Researcher: The target is a light-independent protochlorophyllide reductase subunit B-like C-terminal domain-containing protein from Nitrospiraceae.

Target sequence: MMRCTCGSDFRCEVLEEWEDGQILLRYRCNRCGFRVGIETDDRKGGVLFDNPVWTDEARHRLERLPPYVGPLVRQDVEDYADRNGLTVISTDVMTEAGNQGMVSWHPEAKQRLSRVPGPVRAMARVELERTAQDRGLSEVTVELMEEIKARYFGMAAPRS

Starting minibinder: QKIKYKFMPRFAMMIFFAAEKFTEENEDEEAEEELDEIILEVLDEAIEIIEDPDLSEEDMPELLQEILKKLIEKLEELKEKNEENEQ

This is the structural model for those sequences.
């Protein structure tokens, strides 16, 4: 926490992404309004924060998501960042978190998922990808979807 | 509070499978519009429970299971209504 010479605390009001992992921090004194700019990078800048922080660009990307999707994405990205020792969450970190599973979709399975409204589709996709990943699979297939469906609805599933 | 959303991916997957089963058994366009309304209504109810500060994380699986049960009942009622209209 940075303290102003007037005796009050600074508040971080800007956290902008620049090229090549550079970030700009701007602090403003709560009392006198004095501003301090800090140029650093995502690893060094992280020491200024005790908790994960999202750059302005990353936060804007998160805020464009539907309300019920945004919190799920936030949690997934923050979990990814924690596992990788990252405190500053940039748009690059969001992209990396989304790519970490590397689970592809068979076209027919992807088409089946498109039959529901977008909010449900986005969340169901997350769970199906996690399930495939947990089983060591590289692809979500129709067979996997049928197996999971049968398990949750208590049906004795035909084997294919 | 922030952790309560961890239940939503599995819950949404269950909604998806229930909706898919209904769609495969019913190809009526009017039923599909009513299905979407039911899905979004059920999703909103789940969000209200998740965002309720008075409800604990320990209660979430049971509460969401009850909402899923309501969804299944509503889908069964919708299916019966459509079968009557086809006769």
């Amino acid at each position: 926490m940075m303290r102003c010479t007037c005796g009050s605390d600074f508040r971080c009001e800007v956290l902008e992404e620049w090229e090549d992992g550079q970030i700009l921090l701007r602090y403003r004194c709560n009392r006198c309004g004095f501003r301090v700019g800090i140029e650093t990078d995502d690893r060094k800048g992280g020491v200024l924060f005790d908790n994960p922080v999202w750059t302005d660009e990353a936060r804007h990307r998160l805020e464009r998501l539907p309300p019920y999707v945004g919190p799920l994405v936030r949690q997934d990205v923050e979990d990814y960042a924690d596992r990788n020792g990252l405190t500053v969450i940039s748009t690059d970190v969001m992209t990396e978190a989304g790519n970490q599973g590397m689970v592809s979709w068979h076209p027919e399975a992807k088409q089946r998922l498109s039959r529901v409204p977008g909010p449900v589709r986005a969340m169901a996709r997350v769970e199906l990808e996690r399930t495939a990943q947990d089983r060591g699979l590289s692809e979500v297939t129709v067979e996997l979807m049928e197996e999971i469906k049968a398990r949750y609805f208590g049906m004795a599933a035909p084997r294919s | 509070q922030k952790i309560k959303y961890k239940f939503m991916p599995r819950f949404a997957m269950m909604i998806f499978f229930a909706a898919e089963k209904f769609t495969e058994e019913n190809e009526d366009e009017e039923a599909e519009e009513e299905l979407d309304e039911i899905i979004l209504e059920v999703l909103d109810e789940a969000i209200e429970i998740i965002e309720d500060p008075d409800l604990s994380e320990e209660d979430m699986p049971e509460l969401l299971q009850e909402i899923l049960k309501k969804l299944i009942e509503k889908l069964e009622e919708l299916k019966e209504k459509n079968e009557e209209n086809e006769q």

Modeller: The structures here are computed, so every effect on binding is a prediction rather than a measurement.

Researcher: What do p.Phe16Ala and p.Phe17Met do in the binder's first helix?

Modeller: The pair scores below the starting design, which remains the template. Phe16 lies against target Arg112, Leu113, Val116 and Met145, and Phe17 against target Met145, Ile148, Lys149 and Phe153. The variant cannot be placed reliably. Losing aromatic bulk may leave this largely hydrophobic patch underfilled.

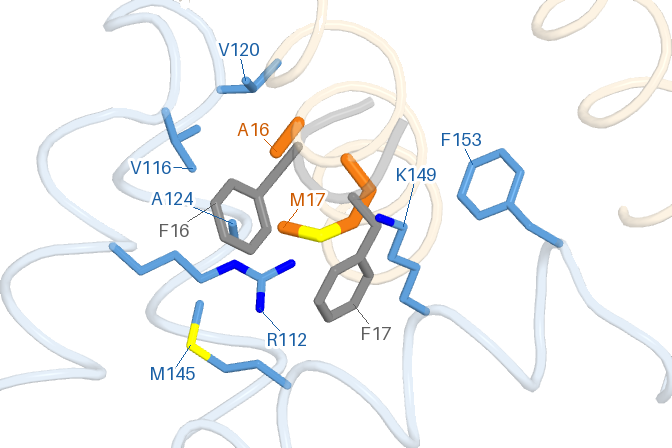
Binder p.Phe16Ala and p.Phe17Met near target Val116, Met145 and Phe153, with old side chains gray, new ones orange and target residues blue. Each close-up shows one of several predicted models, with close polar atoms joined by dashes; the text follows the consensus of the predictions, so the two can differ.

Researcher: And p.Tyr5Asp, p.Met13Glu, p.Ala18Ser and p.Lys21Arg, also in that helix?

Modeller: They underperform in silico, with no dependable pose. In the template, Tyr5 touches target Pro71, Ala18 touches target Phe153, and Lys21 has no steady partner. Met13 nestles among target Ala124, Glu127, Leu128, Ile148 and Tyr152. Burying a carboxylate there could be costly, though no swap is isolated.

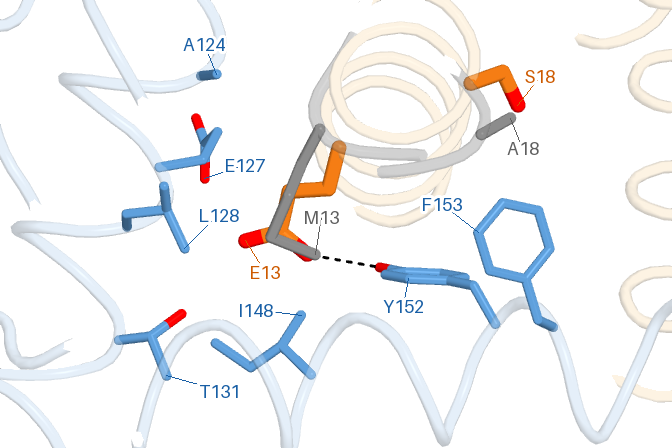
Binder p.Met13Glu and p.Ala18Ser near target Glu127, Leu128 and Phe153.

Researcher: What about p.Arg10Asn alone?

Modeller: It scores level with the template and is not kept. Asparagine gives up arginine's salt bridge to target Glu127 but still hydrogen-bonds to target Tyr152. The bridge seems dispensable, although a new one between binder Lys2 and target Glu78 may compensate.

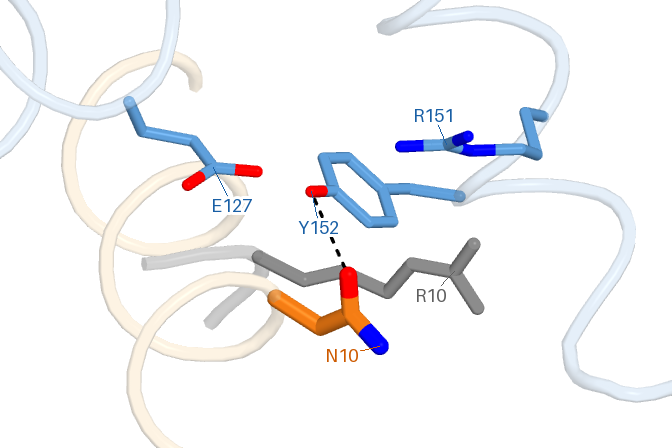
Binder p.Arg10Asn beside target Glu127 and Tyr152.

Researcher: How do p.Lys6Phe, p.Phe17Trp, p.Ile39Leu and p.Ile47Arg fare?

Modeller: The calculation disfavors them. Lys6 has no regular partner, Phe17 occupies the hydrophobic patch, and in the second helix Ile39 meets target Pro117 and Val120 while Ile47 meets target Tyr68. The variant's placement is too uncertain to reveal which change matters.

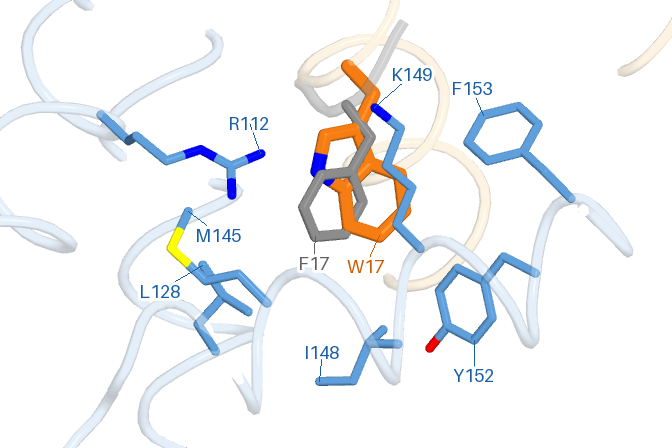
Binder p.Phe17Trp near target Met145, Lys149 and Phe153.

Researcher: What happens with p.Met8Phe and p.Phe17Val?

Modeller: That design scores far below the template and finds no trustworthy pose. Met8 originally rests on target Met123. A rigid ring may fit poorly in its place, or valine may be too short for the patch around target Ile148.

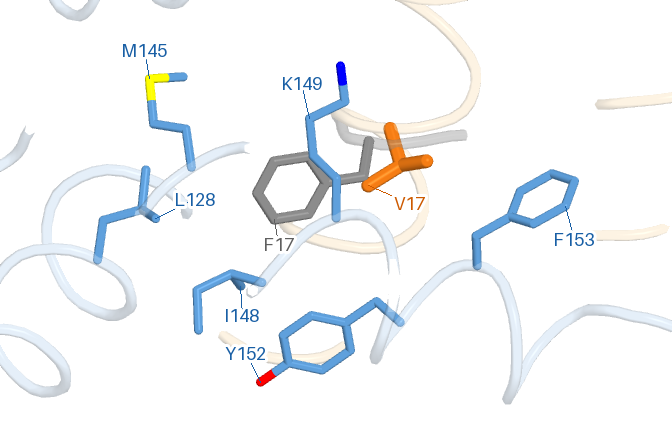
Binder p.Phe17Val near target Ile148, Lys149 and Phe153.

Researcher: And p.Phe17Ile by itself?

Modeller: The calculation rates it about even, so Phe17 stays. Isoleucine retains target Ile148, Lys149 and Phe153, and trades Met145 for Tyr152. Apparently this position can do without an aromatic ring.

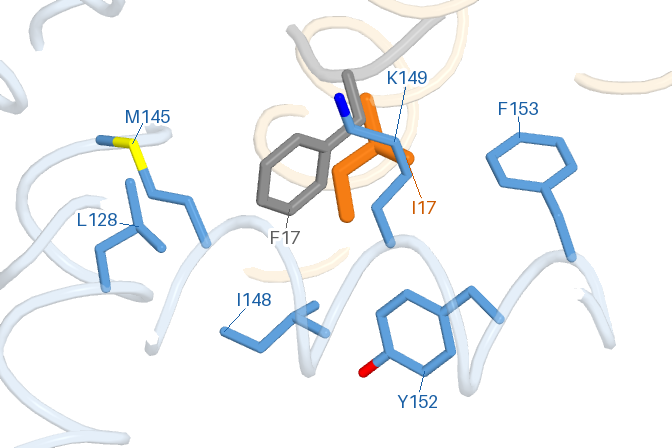
Binder p.Phe17Ile among target Ile148, Lys149, Tyr152 and Phe153.

Researcher: What does p.Arg10Asp give?

Modeller: It outperforms the template in silico and replaces it. Like asparagine, aspartate loses the bridge to target Glu127 and keeps the hydrogen bond to target Tyr152. Binder Phe16 also shifts from target Arg112 toward Val120 and Ala124. A carboxylate may accept the tyrosine's hydrogen bond more strongly than an amide, but the contacts alone don't explain the difference.

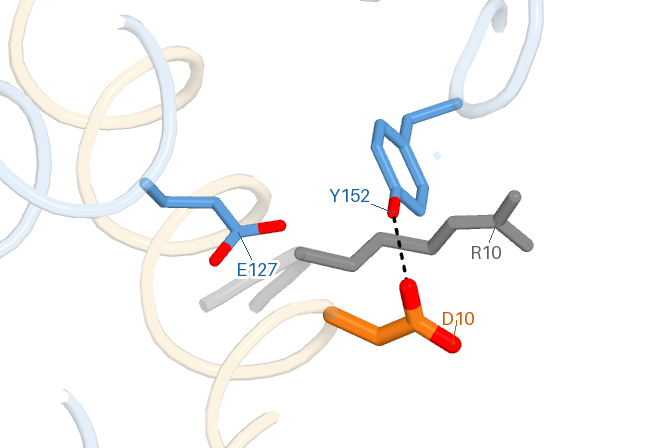
Binder p.Arg10Asp beside target Glu127 and Tyr152.

Researcher: How about p.Phe16Trp with p.Leu43Ser?

Modeller: They underperform by a wide margin in silico, leaving the pose unresolved. Phe16 fills a hollow lined by target Leu113, Val116, Val120, Ala124 and Met145, and second-helix Leu43 covers target Met123. Tryptophan might crowd the hollow, while serine would remove a hydrophobic contact.

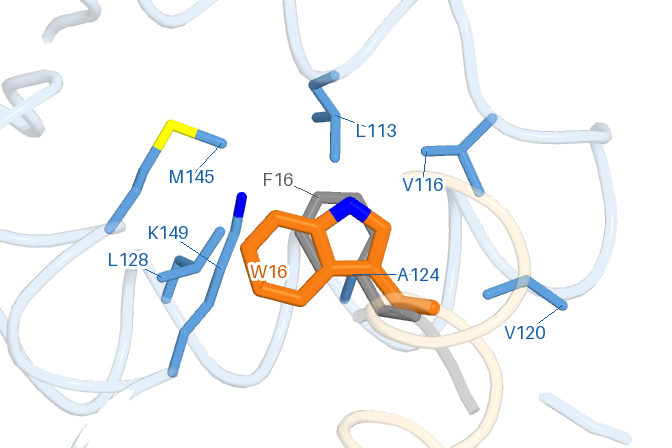
Binder p.Phe16Trp among target Leu113, Val116, Ala124 and Met145.

Researcher: Where do p.Met8Ile and p.Ile47Lys land?

Modeller: They score below the template. Position 8 touches target Leu72 before and after, and position 47 likewise keeps target Pro67, so the contacts offer no clear reason.

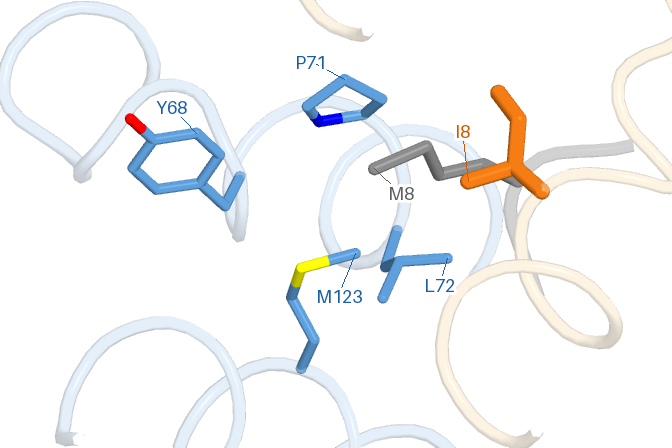
Binder p.Met8Ile near target Tyr68, Leu72 and Met123.

Researcher: What comes of p.Tyr5Arg and p.Pro9Tyr, early in the first helix?

Modeller: The calculation favors them, and both enter the template. Position 5 moves from target Pro71, Arg74 and Gln75 to Tyr68, despite the like charge of target Arg130 nearby. Tyr9 keeps proline's contacts with target Leu72 and Glu127 and adds Met123 and Val126. Wider coverage could help, as could removing a proline from the helix, but the swaps aren't separated.

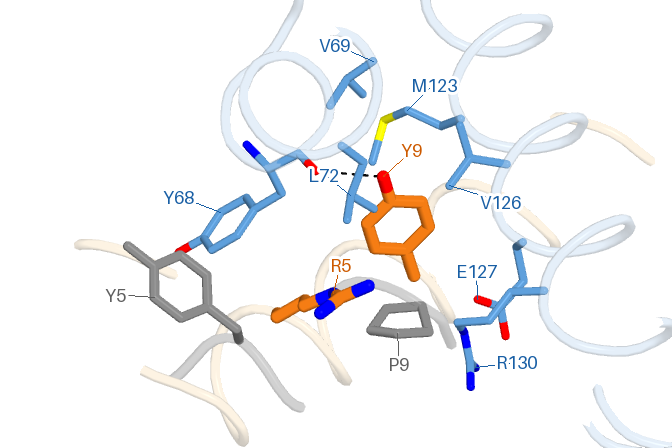
Binder p.Pro9Tyr and p.Tyr5Arg near target Tyr68, Met123, Glu127 and Arg130.

Researcher: Does p.Ala12Gly make a difference?

Modeller: It scores below the template. Alanine's methyl group sits against target Met123, whereas glycine only grazes that residue and target Val120. The likely costs are looser packing and a more flexible helix.

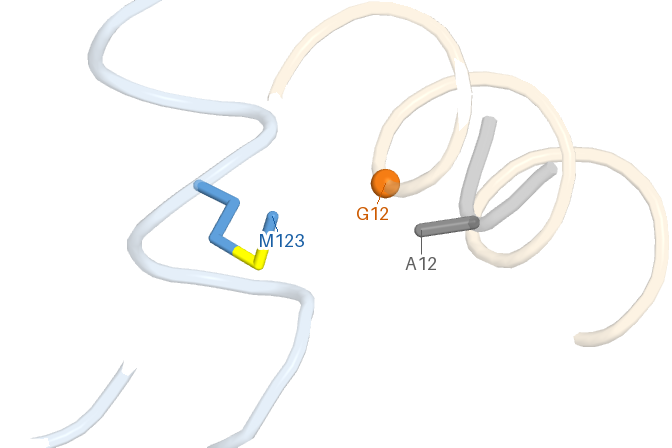
Binder p.Ala12Gly beside target Met123.

Researcher: What about p.Gln1Ser, p.Tyr9Ala, p.Ile15Val and p.Phe17Trp?

Modeller: This set outperforms in silico and becomes the template. Gln1 has no steady partner, but Ser1 and neighboring Lys2 now make backbone hydrogen bonds to target Gln75. Ala9 keeps only target Glu127, to which binder Arg5 gains a salt bridge, perhaps using room vacated by tyrosine. Val15 preserves the contact with target Val120. Position 17 exchanges target Ile148 and Phe153 for Met145, retaining Lys149.

No single swap earns the credit. Still, a large residue at 9 looks unnecessary, and Trp17, part of a disfavored set in round four, is tolerated here.

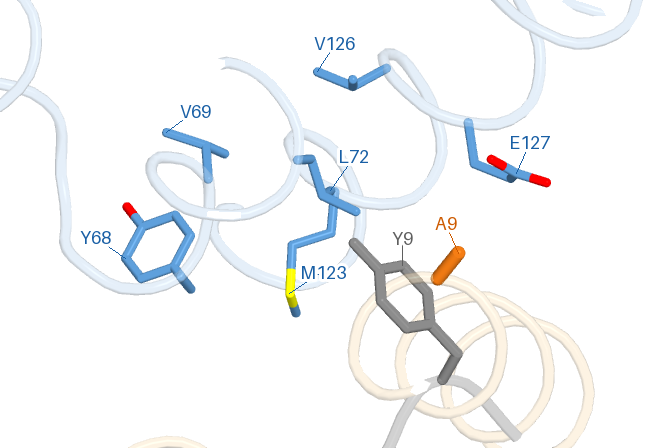
Binder p.Tyr9Ala near target Leu72, Met123, Val126 and Glu127.

Researcher: And p.Lys2Arg with p.Met8Trp?

Modeller: The pair is disfavored by the calculation. Arg2 loses lysine's hold on target Gln75. Met8 lies against target Tyr68 and Leu72, but tryptophan merely brushes Leu72, and binder Ile50 leaves target Pro71. This end of the interface seems to loosen, through either swap or both.

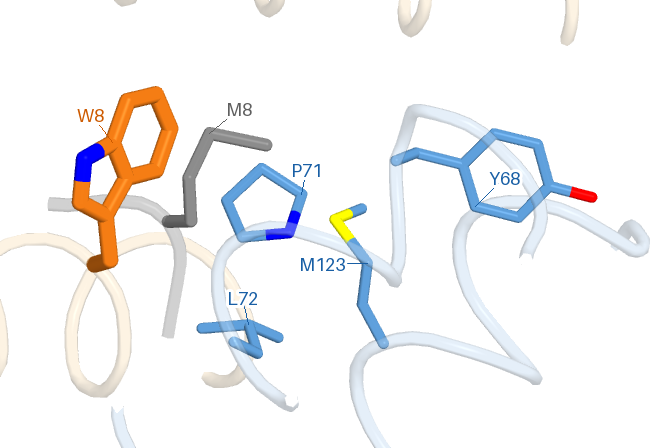
Binder p.Met8Trp near target Tyr68, Pro71 and Leu72.

Researcher: How does the round with p.Met14Leu and p.Glu48Ala go?

Modeller: It roughly ties in silico, so the template stands. In the first helix, leucine leans on target Tyr152 as methionine does. Position 48, in the second, has no lasting target contact either way.

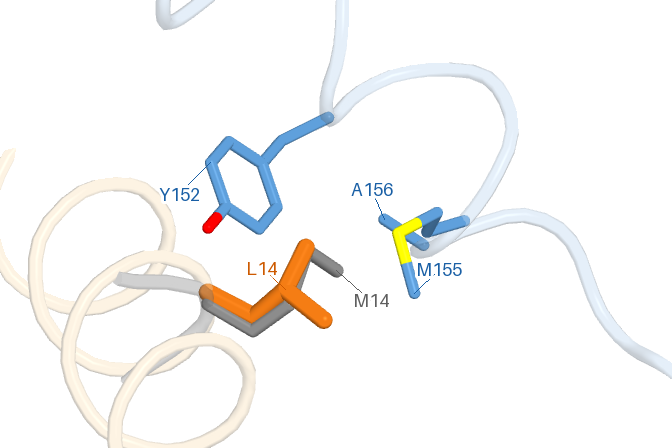
Binder p.Met14Leu near target Tyr152 and Met155.

Researcher: And p.Met14Leu with p.Glu20Asp?

Modeller: That combination scores below the template. Leu14 again touches target Tyr152. Glu20 bridges to target Arg112 and Arg115, but the shorter aspartate reaches only Arg112, and binder Glu24 also loses Arg115. Since Leu14 appeared harmless in the previous round, the shortened acid is the likelier cause.

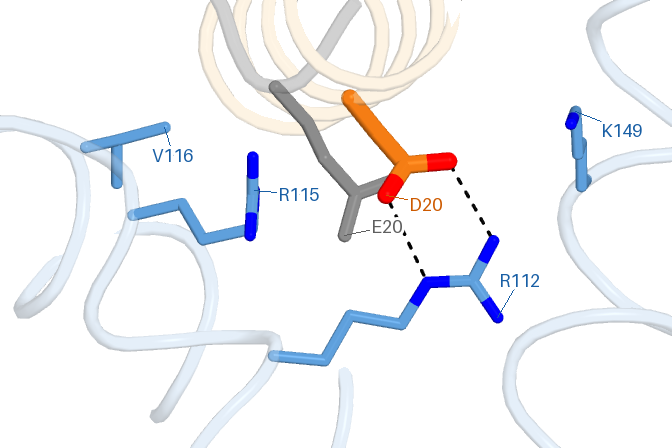
Binder p.Glu20Asp beside target Arg112 and Arg115.

Researcher: Which design is best overall?

Modeller: The template from round twelve, which scores far above the start and has a confidently predicted interface. It carries p.Gln1Ser, p.Tyr5Arg, p.Pro9Ala, p.Arg10Asp, p.Ile15Val and p.Phe17Trp.

Final sequence: SKIKRKFMADFAMMVFWAAEKFTEENEDEEAEEELDEIILEVLDEAIEIIEDPDLSEEDMPELLQEILKKLIEKLEELKEKNEENEQ

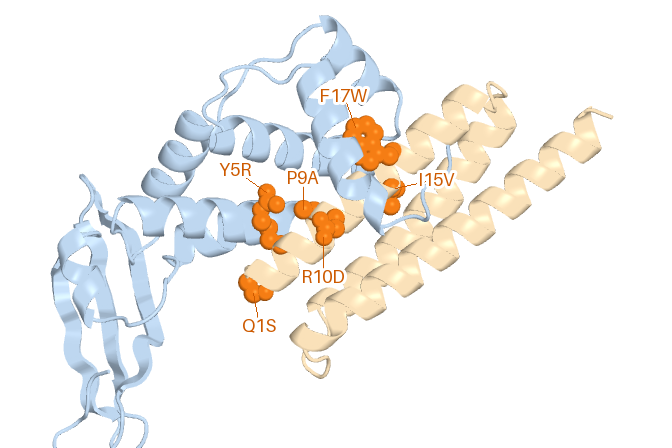
The whole final complex, with the target pale blue, the binder pale orange and side chains that differ from the start as orange spheres.

Researcher: So what does this target want from a binder?

Modeller: The predictions favor a hydrophobic face on the first helix: Met13 against target Ala124, Leu128 and Tyr152, Phe16 in the hollow by target Leu113 and Val116, and a sizable nonpolar residue at 17 near target Lys149. Binder Ala12 fits against target Met123, and flexible Met8 against target Tyr68 and Leu72. From the second helix, Ile39, Leu43 and Ile47 cover target Val120, Met123 and Pro67, respectively.

Around that core, the favored design pairs Asp10 with target Tyr152, Arg5 with target Asp76 and Glu127, and the N-terminal backbone with target Gln75. Glu20 and Glu24 supply long acidic side chains for target Arg115, with Glu20 also reaching Arg112.

The calculation argues against glycine at binder position 12 and, probably, aspartate at 20. More tentatively, because these changes come only in combinations, avoid charge at 13, alanine or tryptophan at 16, polar residues at 43 and 47, and aromatic or branched replacements for Met8.